# Mutational analysis of a minibinder against a TetR family regulator

Target, a TetR family transcriptional regulator from Gammaproteobacteria: MNQHKILESRFPGRRAGLKREILEHALHCFNELGVESTTIDVIKARCETSVGAIYHHFGNKEGILSALFFAAQDDQRLHLAQSLAISNSLRDVVSAIISSYLDWVVENPEWAKFLYQARASVAKGPFKEELNDRNLKGFREIRAKLLSFENETTDIVQSFELLPSLIIGPSENYCRAWLADRVQTSPLDYREEFSESAWRSLQR

Starting binder, 72 residues: STPGFNDDPLAVILYLISFLAYKKIKRKGGSNVEKKLKKLDEAFDNLMKVYNSGGSDEEFYQALRDFQDVVR

Folding the sequences together gives this model.
Amino acid sequence: MNQHKILESRFPGRRAGLKREILEHALHCFNELGVESTTIDVIKARCETSVGAIYHHFGNKEGILSALFFAAQDDQRLHLAQSLAISNSLRDVVSAIISSYLDWVVENPEWAKFLYQARASVAKGPFKEELNDRNLKGFREIRAKLLSFENETTDIVQSFELLPSLIIGPSENYCRAWLADRVQTSPLDYREEFSESAWRSLQR
Amino acid sequence: STPGFNDDPLAVILYLISFLAYKKIKRKGGSNVEKKLKKLDEAFDNLMKVYNSGGSDEEFYQALRDFQDVVR
Repeated sequence: MNQHKILESRFPGRRAGLKREILEHALHCFNELGVESTTIDVIKARCETSVGAIYHHFGNKEGILSALFFAAQDDQRLHLAQSLAISNSLRDVVSAIISSYLDWVVENPEWAKFLYQARASVAKGPFKEELNDRNLKGFREIRAKLLSFENETTDIVQSFELLPSLIIGPSENYCRAWLADRVQTSPLDYREEFSESAWRSLQR
Repeated sequence: STPGFNDDPLAVILYLISFLAYKKIKRKGGSNVEKKLKKLDEAFDNLMKVYNSGGSDEEFYQALRDFQDVVR
């Protein structure tokens, strides 16, 4: 499982060990019981720690949710940034979005399950302004990379509201089915099919 | 739920959308390019705030429409 790597990257060092332990158990609880049914007491029961320590590090359940959500989101964004570094065209960027998503889900299935359920609950957490500032900085860096494609002439004419459904919709639907054991073939075996389908859907 | 809409991959696609909008403004040119690009950055900041706040789908799509309107 890759949950230790994500948490170690986000909360490094010996002094964050208890924080990482609490988060590891919380991730399992949220996936097993659902967000609504998981309480601080349930998480404490899985940890060798006190309610006081959990409150000290995270405040409340929403603090725990936010910490998990942003750790996963930062890892996904780093994973995409690595794929974008080698992209040289808009088609490469579309492929990078899809491939980085598929790779990330297959490498981090427990985290992916968590993210599918957590979005609405997390938005009320204490980190939204800091995340927005980080997202804006990340956006400008990605935009600068995209603008470096001096010979890119492709024009995507579809409405912006349609683009998420065309680009990532099929991949996400397959990953949800795969995580639920409704299909057996790894999403990675279909990387090229999803990328080519998405690119064709953007052409006109 | 809408694929990619309330998920982490959606933020990545919003970056692509912002690029497409930026490029369209630059291609049109004209005397108002810098003003439009400033409005684009402001609209994107608002879109990301709505996205990160977990607002309703209606709020998100309204912010996305407002972002699109800057390109006009």

The site is largely helical. Binder helix 1 lies along a hydrophobic surface that includes target L80, I97, F139, I142, P164 and I168. Helix 2 reaches target R119 and N135, while helix 3 meets target F160 and E161. All structures and binding outcomes here are computed predictions, not measurements.

## 1. Y61R+Q68E

The starting binder is the first working design. Its Y61 touches target E161, while its Q68 hydrogen-bonds to target S159 and the F160 backbone. Introducing Y61R+Q68E is predicted to lower binding. R61 finds no stable partner, and E68 keeps F160 but loses S159. Either loss could be responsible.

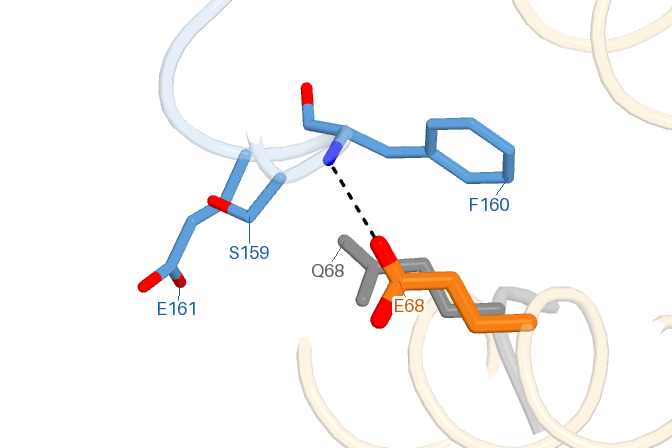
Q68E beside target S159, F160 and E161, with the old side chain gray, the new one orange and target residues blue. These views use one predicted model apiece and draw its polar contacts as dashes; the discussion ignores those that don't recur across predictions.

## 2. I13R

Binder I13 sits against target I97, P164, I167 and I168. The I13R variant is predicted to be a far worse binder than the working design. It cannot be placed reliably on the target, probably because this nonpolar patch offers nothing to compensate for burying a charge.

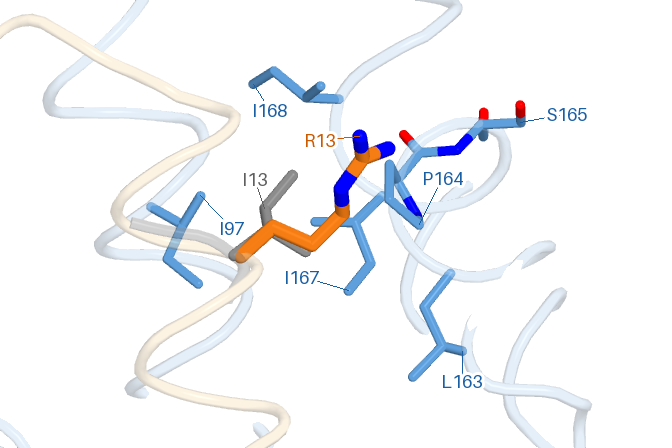
I13R laid onto the earlier design's pose, near target I97, P164, I167 and I168.

## 3. Y51V

Y51, on binder helix 2, rests against target R119. With Y51V, modelled binding appears diminished. Valine makes no lasting contact, and binder D8 and Y15 lose their hydrogen bonds to the target. The ring's reach toward R119 may help steady the neighbouring interface.

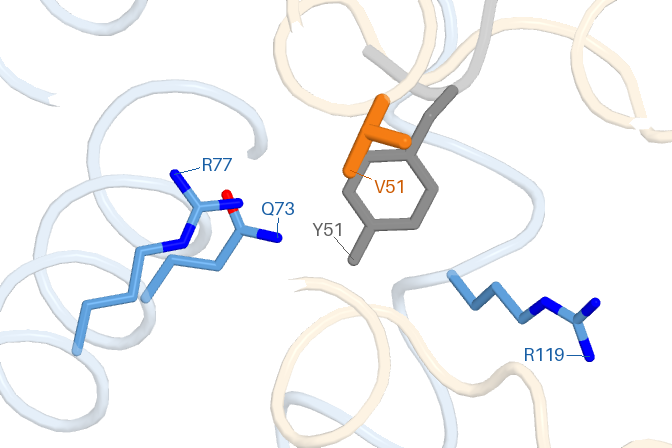
Y51V with target Q73, R77 and R119.

## 4. L64V

L64, on binder helix 3, touches target F160 and E161. Carrying L64V, the binder is expected to bind less readily. Valine reaches neither residue steadily, and several polar contacts elsewhere disappear, although binder F5 gains contacts. The shorter side chain may seat helix 3 less well.

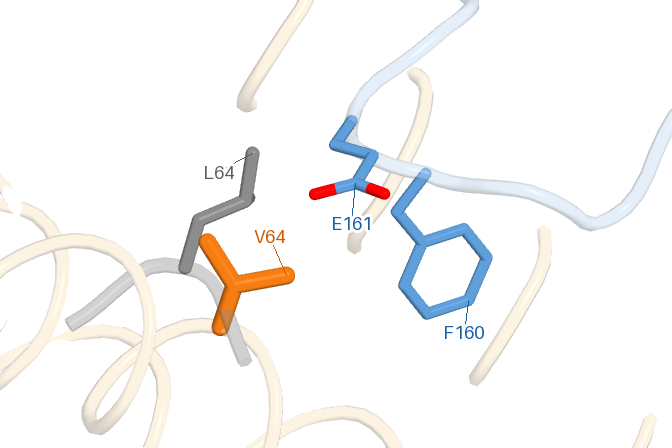
L64V beside target F160 and E161.

## 5. M48I+N52H

On binder helix 2, M48 touches target N135, while N52 hydrogen-bonds to it and meets target L131. Introducing M48I+N52H is predicted to weaken binding. These contacts persist and H52 adds a hydrogen bond to target R119, but polar links to target D155 and S159 vanish. The distant losses may outweigh the gain, though neither mutation is tested alone.

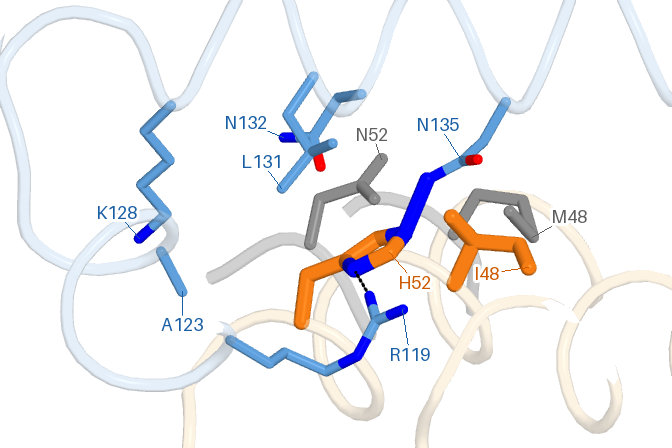
M48I+N52H near target R119, L131, N132 and N135.

## 6. Y15A

Y15, on binder helix 1, contacts target F139 and I142 and hydrogen-bonds to the N135 backbone. The Y15A variant is a better predicted binder and becomes the working design. Alanine retains both hydrophobic partners as the pose shifts. Some polar contacts go, but binder G4 now hydrogen-bonds to target R176, and binder F5 meets target P164 and I168. Removing the bulky ring may let the helix settle more favourably.

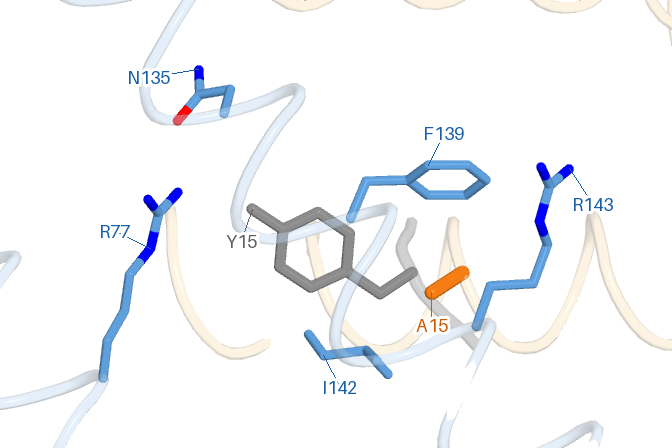
Y15A among target N135, F139, I142 and R143.

## 7. F44V

F44, on binder helix 2, leans on target F139. In the presence of F44V, computed binding appears unaffected, and the mutation is not kept. Valine still touches F139, suggesting that this contact does not require an aromatic ring.

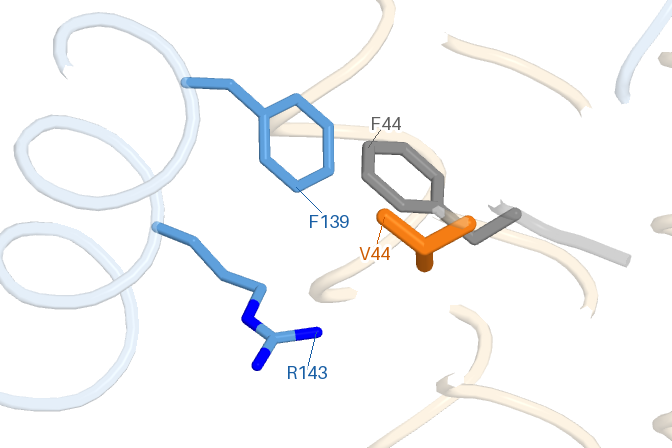
F44V beside target F139 and R143.

## 8. L20K+Y51K

Binder L20 contacts target T154, I156 and F160, while binder Y51 engages target R119. With L20K+Y51K, the binder is predicted to bind far less readily. No reliable arrangement of the complex emerges. One lysine faces a partly hydrophobic patch and the other a positive arginine, so either could be disruptive.

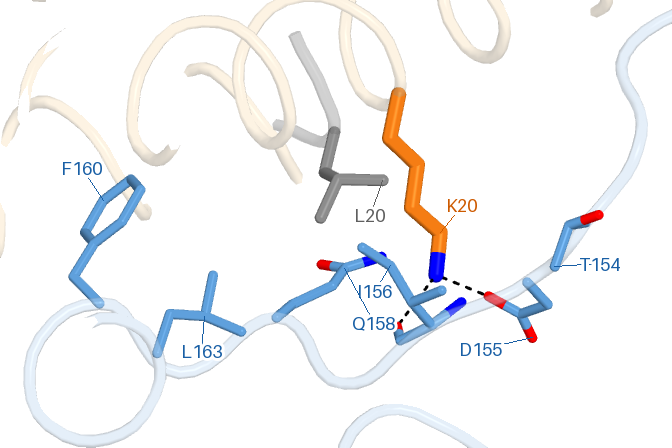
L20K near target T154, I156 and F160.

## 9. D8A

D8, early in binder helix 1, touches target Q76 and forms a salt bridge with target R77. Introducing D8A is predicted to raise binding, and it is carried forward. Alanine keeps Q76, binder N6 gains a hydrogen bond to that residue, and binder V12 reaches target L84. The salt bridge may not have repaid the cost of stripping water from the aspartate.

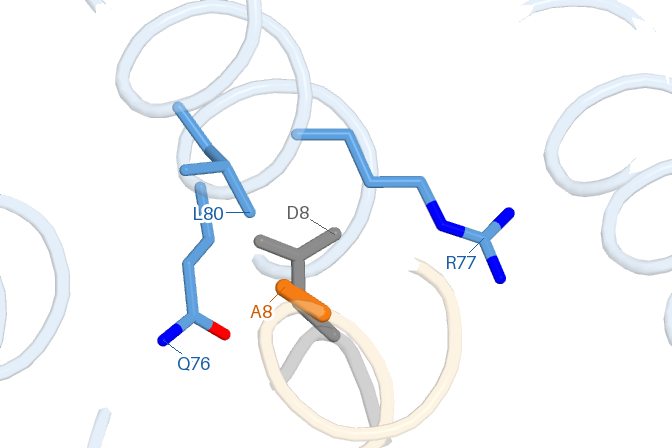
D8A beside target Q76, R77 and L80.

## 10. A11V+F44Q

Binder A11 and F44 both touch target F139. The A11V+F44Q variant is modelled as a better binder and becomes the working design. Both new residues keep F139, V11 extends to target N135 and G138, and binder A15 and S18 also meet F139. Fuller packing along helix 1 is a plausible cause, but the two mutations' contributions cannot be separated.

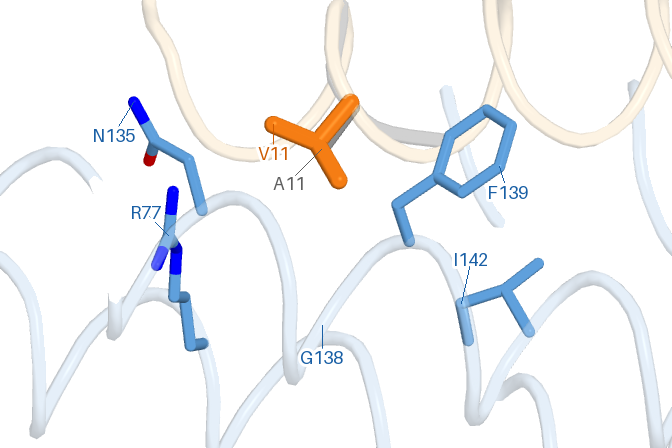
A11V among target N135, G138, F139 and I142.

## 11. P9M

P9, near the start of binder helix 1, contacts target Y101 and I168. With P9M, predicted binding appears unchanged, so proline stays. Methionine keeps Y101 and trades I168 for target Q76, L80 and I97. Contacts lost by binder V11, V12 and I13 may offset its longer reach.

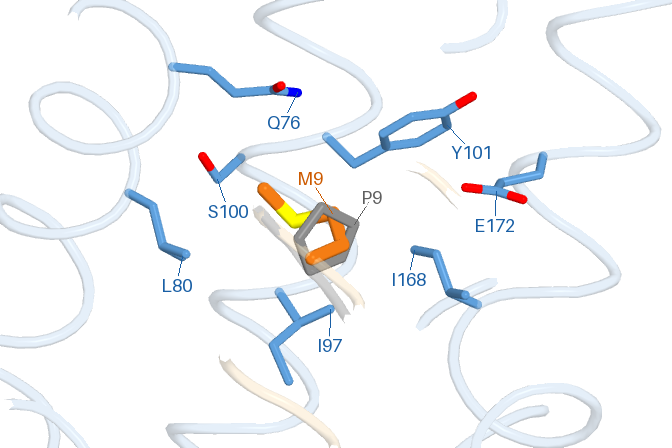
P9M among target Q76, L80, I97, Y101 and I168.

## 12. V12A

Binder V12 nestles among target L80, L84, I97 and I142. Bearing V12A, the binder is expected to bind as before, and valine is retained. Alanine keeps only I97 and I142, while binder I13 gains a contact with I97 that may compensate.

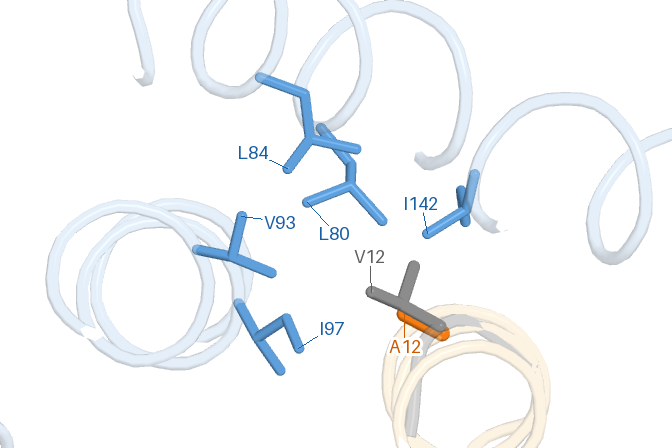
V12A among target L80, L84, I97 and I142.

## 13. F5Y

F5, in the binder's N-terminal loop, lies against target P164, I168 and E172. Introducing F5Y is predicted to leave binding intact, and it is not adopted. Tyrosine preserves these contacts and hydrogen-bonds to target S165, perhaps merely replacing a bond to water.

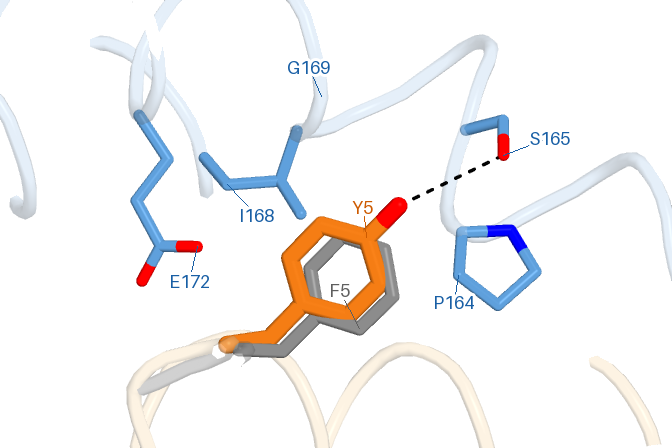
F5Y beside target P164, S165, I168 and E172.

## 14. L64A

In the working design, binder L64 touches only target E161. The L64A variant is a far worse predicted binder. Alanine still meets E161, and the only loss is between binder Y51 and target N135, so the contacts do not explain the large drop. Together with L64V, this suggests that leucine's bulk may support the binder's own helical packing.

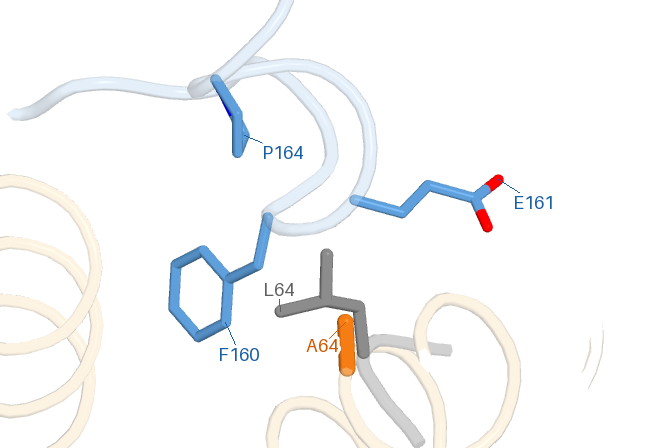
L64A near target F160, E161 and P164.

## 15. P9M+F19Y

Binder P9 touches target Y101 and I168, and binder F19 touches target L90, L146 and L147. In the presence of P9M+F19Y, modelled binding appears unaffected, and neither mutation is kept. Y19 retains the leucine contacts. M9 again reaches further while its neighbours lose contacts, a likely trade-off.

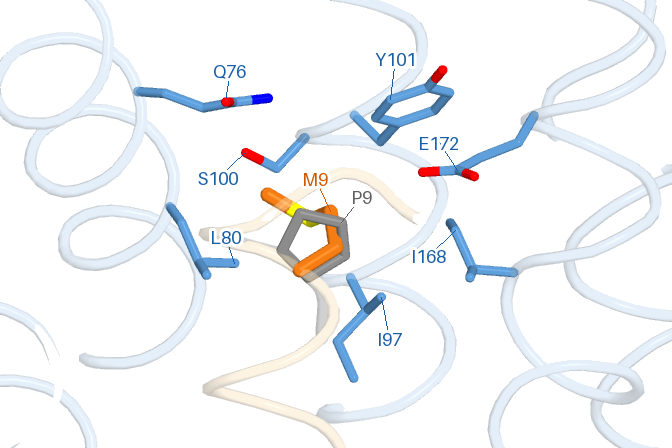
P9M in the double variant, with target Q76, L80, I97, Y101 and I168.

## 16. F19Y

Here binder F19, facing target L90, L146 and L147 from helix 1, is mutated alone. With F19Y, the binder is predicted to bind about as readily, so phenylalanine stays. The contacts are unchanged, suggesting that the ring does the work and the hydroxyl is simply tolerated.

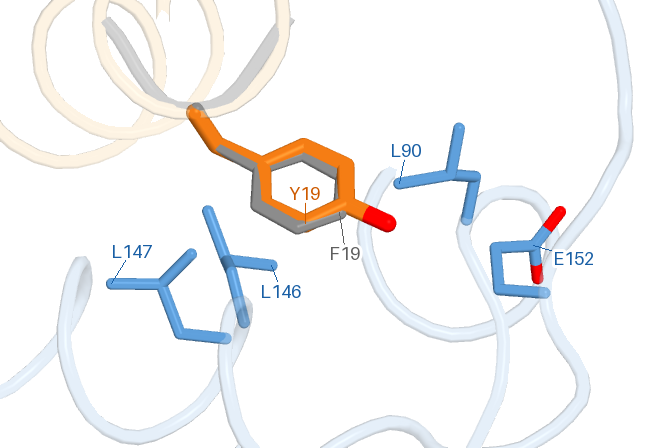
F19Y against target L90, L146 and L147.

## 17. L14F

L14, on binder helix 1, touches target F139. Introducing L14F is expected to leave binding much the same, and leucine is kept. The larger ring finds no partner beyond F139, and gains and losses elsewhere appear to balance.

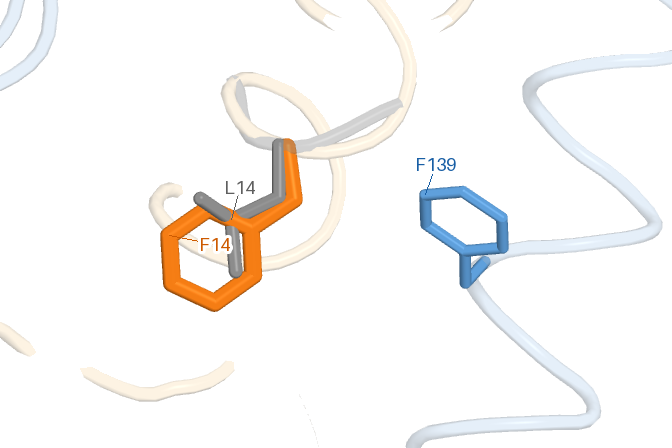
L14F beside target F139.

## Final design and target preferences

The best design carries D8A+A11V+Y15A+F44Q and is predicted to bind far better than the start, with a confidently modelled interface.

Final sequence: STPGFNDAPLVVILALISFLAYKKIKRKGGSNVEKKLKKLDEAQDNLMKVYNSGGSDEEFYQALRDFQDVVR

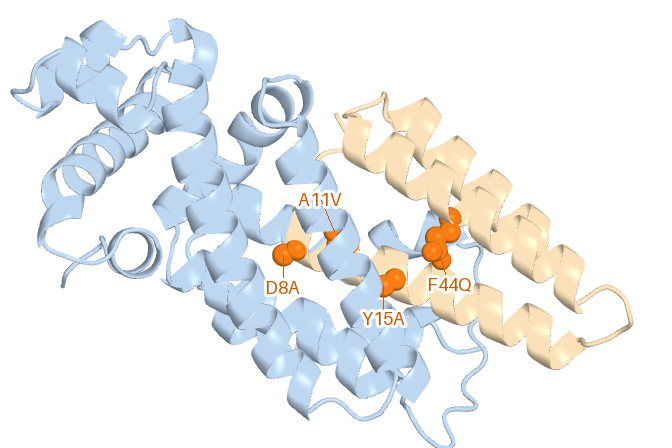
The final complex, with the target pale blue, the binder pale orange and the side chains that differ from the start as orange spheres.

The predictions favour a binder with a largely nonpolar face on helix 1. That face places I13 against target P164, I167 and I168, a small residue at 15 against target F139 and I142, and alanine rather than aspartate at 8. Valine at 11 is favoured in combination with glutamine at 44. On the other helices, the models prefer tyrosine at 51 beside target R119 and a full-sized leucine at 64 beside target E161.

Binder positions 5 and 19 accept phenylalanine or tyrosine, and positions 9, 12, 14 and 44 tolerate the size changes tried. The predictions argue against arginine at 13, shorter side chains at 51 or 64, and paired lysines at 20 and 51, as well as the Y61R+Q68E and M48I+N52H pairs. Overall, they appear to reward side chains sized to fit the hydrophobic surface more than additional hydrogen bonds or salt bridges.